Designing a minibinder against an Actinomycetes polyketide cyclase/dehydrase/lipid transport protein

Our target was a polyketide cyclase/dehydrase/lipid transport protein from Actinomycetes: MITVSRTLQVAPSPSVVFAYLEDFTRTQEWDPGTVTTTRSDPPGTALGVGAHFHNVSTYRGRETQLDYVCTVHEQDRHLVFEGRNRTVHAADDLTLAPSATGGTVVTYRARFAFQRWVRYVEPFLRRGFEPIADETVARLTEVLDRLP

We started from this minibinder: NKKSEKVIKLVRKKLLKFLKKKLKNGGKKSKDAIREAKKFLKDDDYASAAEILEAVPGFNELMEKLDPIIEEYISPSEYKKLANAFKEVFDEV

Predicted structure:
Amino acid sequence: MITVSRTLQVAPSPSVVFAYLEDFTRTQEWDPGTVTTTRSDPPGTALGVGAHFHNVSTYRGRETQLDYVCTVHEQDRHLVFEGRNRTVHAADDLTLAPSATGGTVVTYRARFAFQRWVRYVEPFLRRGFEPIADETVARLTEVLDRLP
Amino acid sequence: NKKSEKVIKLVRKKLLKFLKKKLKNGGKKSKDAIREAKKFLKDDDYASAAEILEAVPGFNELMEKLDPIIEEYISPSEYKKLANAFKEVFDEV
């Protein structure tokens, strides 16, 4: 299992940040690898636990797809999205806390569990994840600080 | 240890035999997939290689047969040796 964790501080309040992040289709704006993230529920389905998304991403010029579901939706405090395909199970874990200065501290934890025989090559996969996490945090900070 | 080394040699042998057979007698799609996976592994892109190899007929079945032996005799601390063996086999073909 590969885990990356980053903490960022942004100006908007936890409720503003949460409202943006709970819509996982917004990953198109802040996740550098994402080409599209779309709802895979019937139209009008509410956000929250059980909301489903289809993610199309690129890695080293190749397209990959994961199906995501929101598994934790704790208003203004905690969101988890779990994605899967045949080779990987991913989890994006976002915790929010008020900052002492009035904004929000976001802790982003991404976990990747590779499946079947792909587990045996995990030692070689970790090297590529840290720079991606750094780029993601930089863009997420920029996007969140622009929220009204 | 001697048991884990024997298992790595077995895995190498089985994988090499499978790939050589596919490159000799397989369809164009299987041959192209193996060649592309070879390029990805050379660049340490194991995720892309895995995705391509899952589409090669018989590859998942081979790995499913090998999984129990690997799990019994090869600890996670030795996965680097096993992954190197995979890469070396693809370099050979």

Nothing was measured in a lab: every structure and every effect came from a computer prediction.

The first candidate, Y46W, was predicted to bind more strongly. In the binder's third helix, Trp46 lay against the target's Val121, Phe124 and Leu125, as tyrosine had, and its larger ring may have covered this hydrophobic patch better. Nearby, binder Ala47 reached target Tyr59, and binder Glu54 reached target Trp117. This became the baseline, the design to beat.

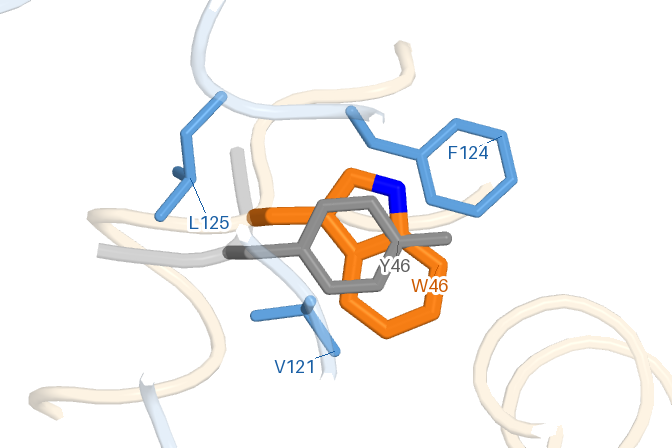
Y46W beside target Val121, Phe124 and Leu125, with the old side chain gray, the new one orange and target residues blue. These views use one predicted model apiece and draw its polar contacts as dashes; the discussion ignores those that don't recur across predictions.

The predicted effect of A55R on binding was essentially null. Binder Ala55 had no consistent partner, and arginine put a positive charge near the target's Arg62. Any repulsion was apparently mild, and we kept alanine.

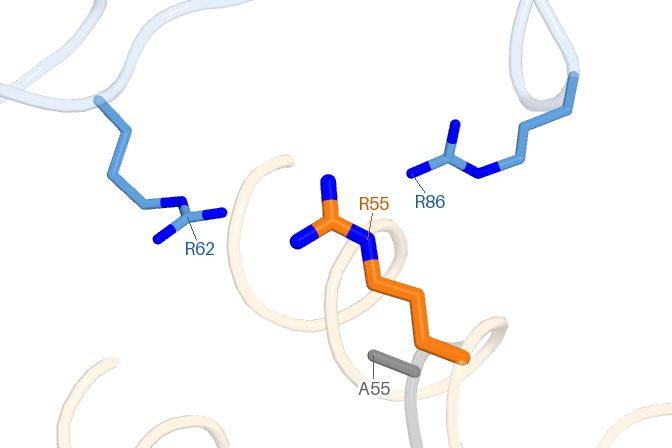
A55R with target Arg62 and Arg86.

With E51L+L82I, modelled binding showed a gain over the baseline. Binder position 51 traded a salt bridge with target Arg62 for nonpolar contact with it, while binder Glu36 took up a salt bridge to that arginine. In the fifth helix, Ile82 met target Tyr120 as leucine had. The pair could not be separated here, and both substitutions went forward.

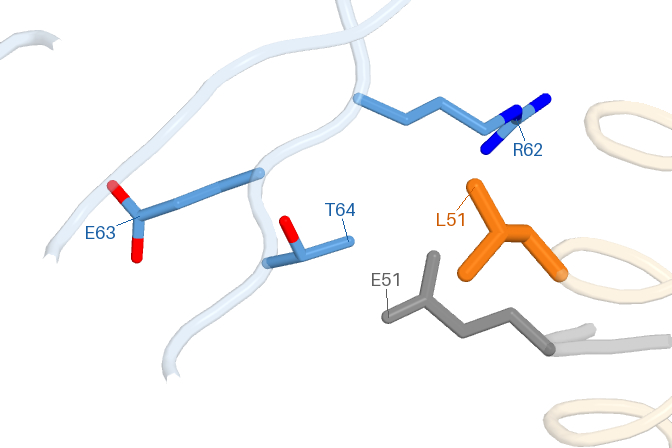
E51L with target Arg62, Glu63 and Thr64.

On the prediction, M63Y+E71H would make binding far weaker. In the binder's fourth helix, Tyr63 kept methionine's contacts with target Trp117 and Tyr120 and added Arg116, but His71 only grazed target Arg119, where glutamate had formed a salt bridge. Hydrogen bonds from binder Glu54 to target Thr87 and binder Asn60 to target Trp117 also disappeared. Lost charge, added bulk or both could have been responsible, and neither substitution stayed.

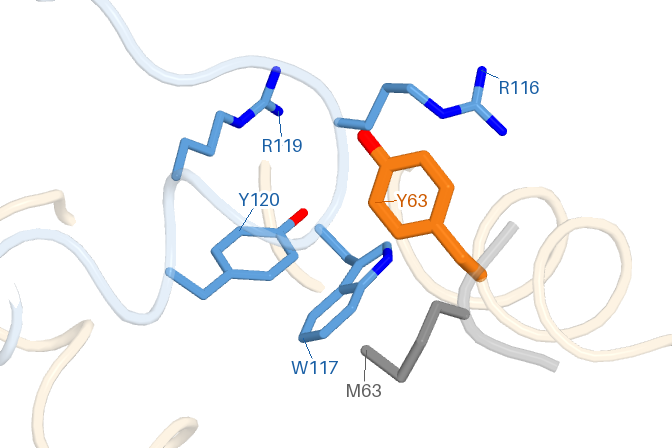
M63Y with target Arg116, Trp117, Arg119 and Tyr120.

For L53K, the computed effect on binding was strongly unfavorable. Binder Leu53 had rested on the target's Trp117. Lysine still touched it and also reached Thr87, but binder Ala50 and Glu54 lost their packing against that tryptophan, and Glu54 lost its salt bridge to target Arg116. A positive charge probably suited this hydrophobic, arginine-flanked spot poorly, so leucine remained.

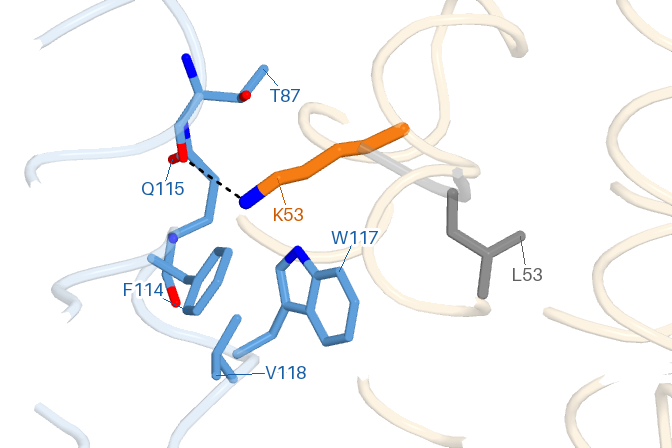
L53K, with the old binder laid onto the new pose, near target Thr87, Trp117 and Val118.

When we examined F59Y, predicted binding fell below the baseline. Either ring at binder position 59 contacted target Trp117, but binder Asn60 lost its hydrogen bond to that residue, and binder Met63 lost contact with target Tyr120. The added hydroxyl may have unsettled a snug arrangement. We kept phenylalanine.

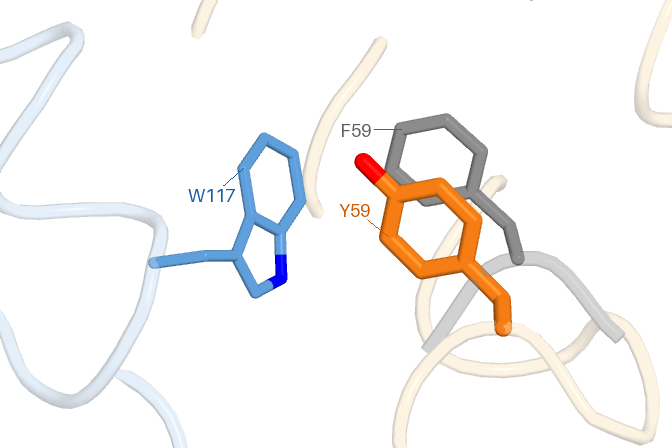
F59Y beside target Trp117.

M63F+A83I was expected to weaken binding. Binder Phe63 still met target Trp117 and Tyr120, and binder Ile83 still met target Val121 and Phe124. Some contacts appeared elsewhere, while binder Lys80 lost target Phe124. Both side chains had grown, so crowding was plausible, though we could not blame either alone. Both were dropped.

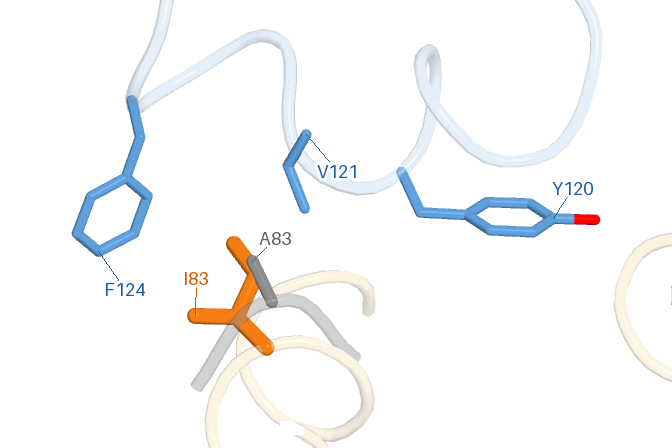
A83I with target Tyr120, Val121 and Phe124.

I52T came out about neutral for predicted binding. Binder Ile52 had leaned on target Arg62, and threonine hydrogen-bonded to it instead. Arginine offers both a hydrocarbon stem and a polar tip, so this may have been an even trade. The baseline stood.

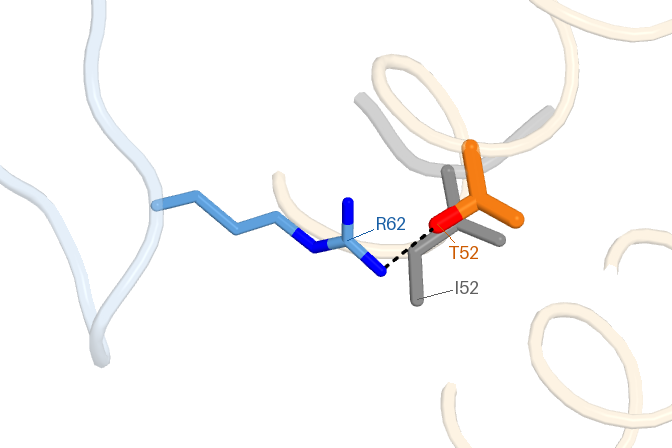
I52T beside target Arg62.

For A83G, the result was a gain in modelled binding. Binder Ala83 had sat against target Val121 and Phe124, whereas glycine only brushed them and Tyr120. Binder Ala50 also lost its packing on target Trp117, so the contacts alone did not explain the gain. Removing a methyl group may have let the target's helix settle more comfortably, which would fit the loss in the pair containing isoleucine here. Gly83 joined the baseline.

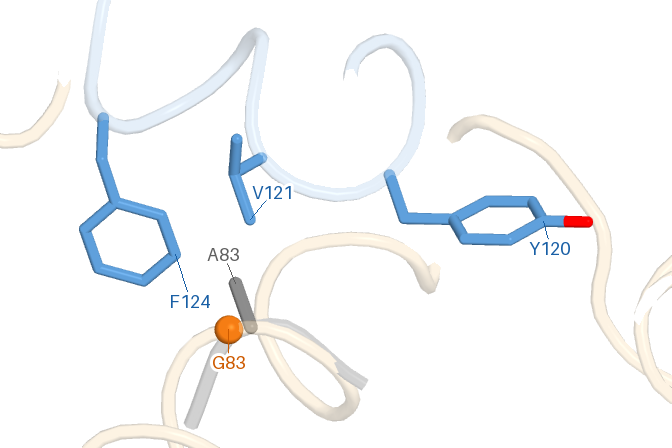
A83G with target Tyr120, Val121 and Phe124.

By the prediction, E36W+I82W would leave binding much weaker. In the binder's second helix, Trp36 gave up the salt bridge to target Arg62 and found no regular partner. Binder Trp82 stayed on target Tyr120, but binder Glu54 and Asn60 lost contacts with target Trp117. Either the missing charge or the bulk at position 82 could have mattered, and we discarded both substitutions.

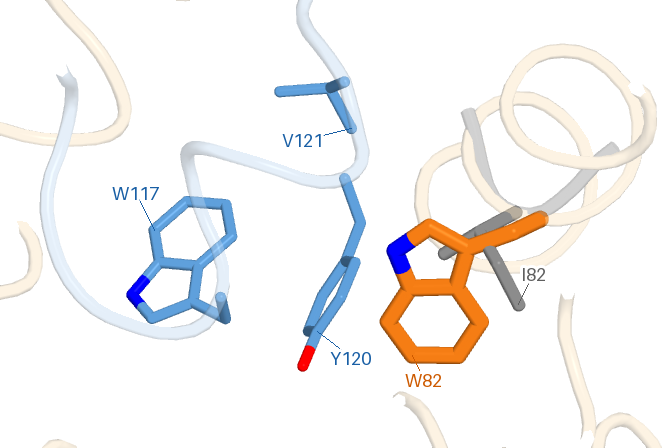
I82W with target Trp117, Tyr120 and Val121.

The computed effect of L51E+K80R on binding was unfavorable. Binder Glu51 regained its salt bridge to target Arg62, at the cost of leucine's packing on Arg62 and Thr64. Binder Arg80 kept lysine's contact with target Phe124 and added Pro123. Alongside the earlier gain, this hinted that position 51 preferred leucine, although both comparisons involved a second substitution. The baseline was unchanged.

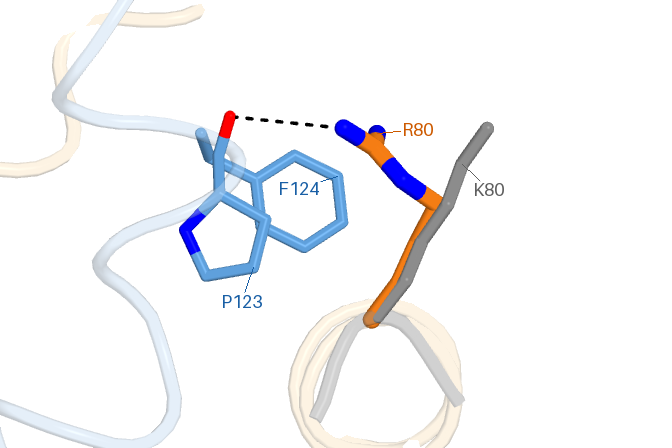
K80R with target Pro123 and Phe124.

With A50N, predicted binding showed a large loss relative to the baseline. Binder Ala50 had scarcely reached target Trp117, while asparagine pressed on both Trp117 and Val118, and binder Tyr79 lost target Pro123. More contact did not help, perhaps because a larger, polar group was wedged against hydrophobic side chains. Alanine stayed.

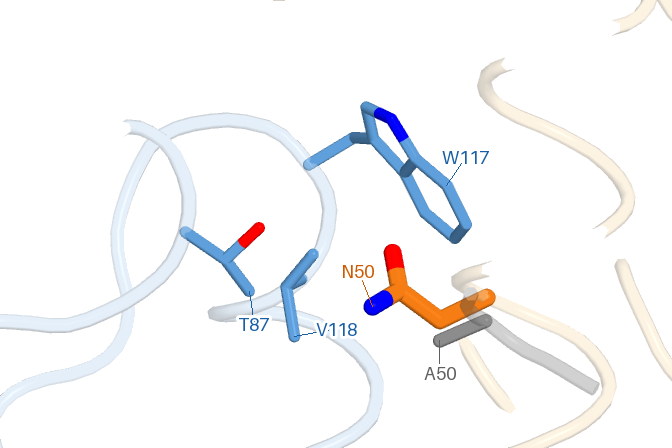
A50N with target Thr87, Trp117 and Val118.

N60D was predicted to strengthen binding. In the binder's fourth helix, aspartate preserved asparagine's hydrogen bond to target Trp117 and added salt bridges to target Arg86 and Arg116. The likely advantage was a complementary charge with almost no change of shape. We carried Asp60 forward.

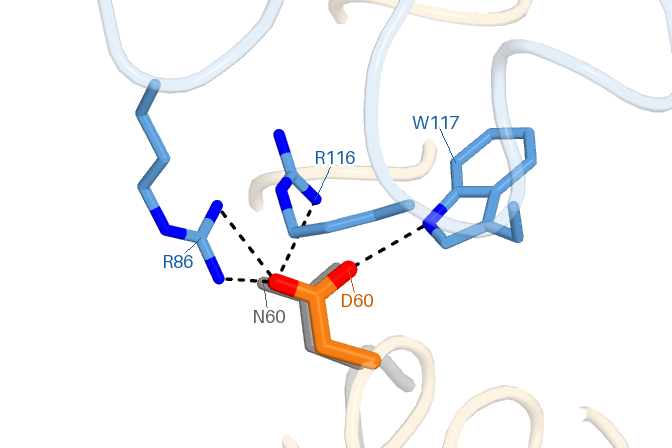
N60D with target Arg86, Arg116 and Trp117.

E54Q had no clear effect on computed binding. Binder Gln54 kept glutamate's hydrogen bond to target Thr87 and its packing on Thr87, Trp117 and Val118, while the salt bridge to target Arg116 became a hydrogen bond. Charge here seemed dispensable, possibly because binder Asp60 also paired with Arg116. We retained glutamate.

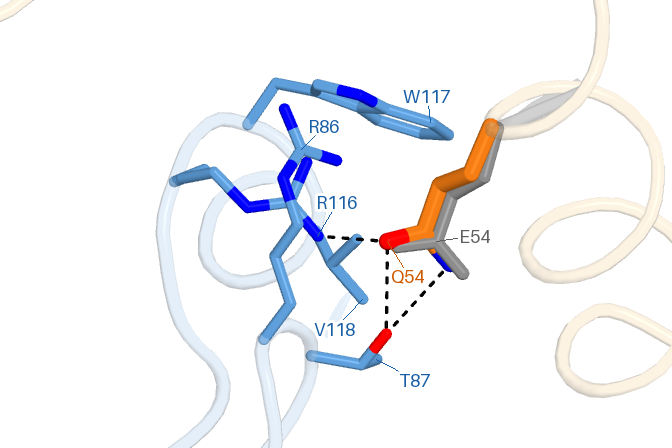
E54Q with target Arg86, Thr87, Arg116, Trp117 and Val118.

For K22V+K80R, modelled binding was roughly level with the baseline. Position 22, in the binder's first helix, had no lasting target contact as lysine or valine, and binder Arg80 touched target Pro123 and Phe124 just as lysine did in this baseline. Neither was adopted. This apparent tolerance of Arg80 pointed further toward Glu51 as the source of the L51E+K80R loss.

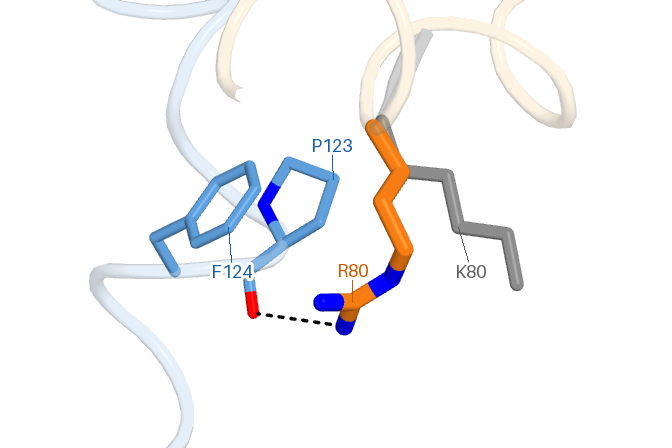
K80R with target Pro123 and Phe124.

The best design overall carried Y46W+E51L+N60D+L82I+A83G. It had a confidently modelled interface and was predicted to bind far better than the starting design.

Its sequence was: NKKSEKVIKLVRKKLLKFLKKKLKNGGKKSKDAIREAKKFLKDDDWASAALILEAVPGFDELMEKLDPIIEEYISPSEYKKIGNAFKEVFDEV

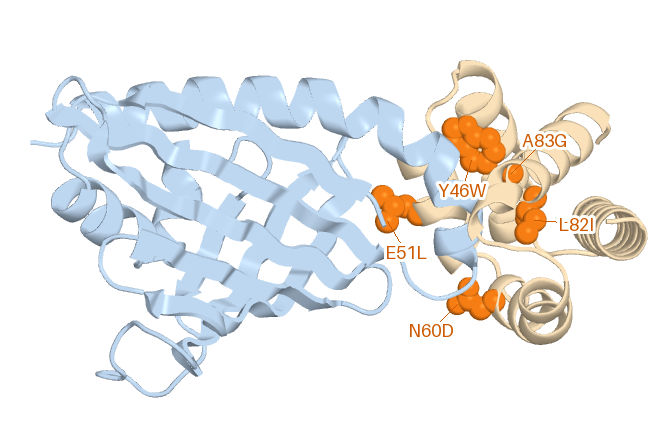
The whole final complex, with the target pale blue, the binder pale orange and side chains that differ from the start as orange spheres.

So what did this target want? The predictions favored a hydrophobic surface fitted to the target helix running from Trp117 to Leu125. Binder Leu53, Phe59, Met63 and Phe86 surrounded target Trp117, and binder Ile70, Tyr79 and Ile82 met target Tyr120. Tryptophan was favored at binder position 46, against target Val121 and Phe124, with very small residues close by: alanine at 50 and glycine at 83.

Around that core, the predictions favored acidic side chains facing the target's arginines, most clearly binder Asp60 with Arg86 and Arg116. Binder Glu36 and Glu71 paired with target Arg62 and Arg119, though neither was tested alone. Charge was not needed everywhere: binder position 54 accepted glutamine, 52 accepted threonine, and 51 appeared to prefer leucine. The predictions argued against lysine at 53, asparagine at 50 and tyrosine at 59, all beside target Trp117, and, less certainly because they came in pairs, against bulkier side chains at binder positions 63, 82 and 83.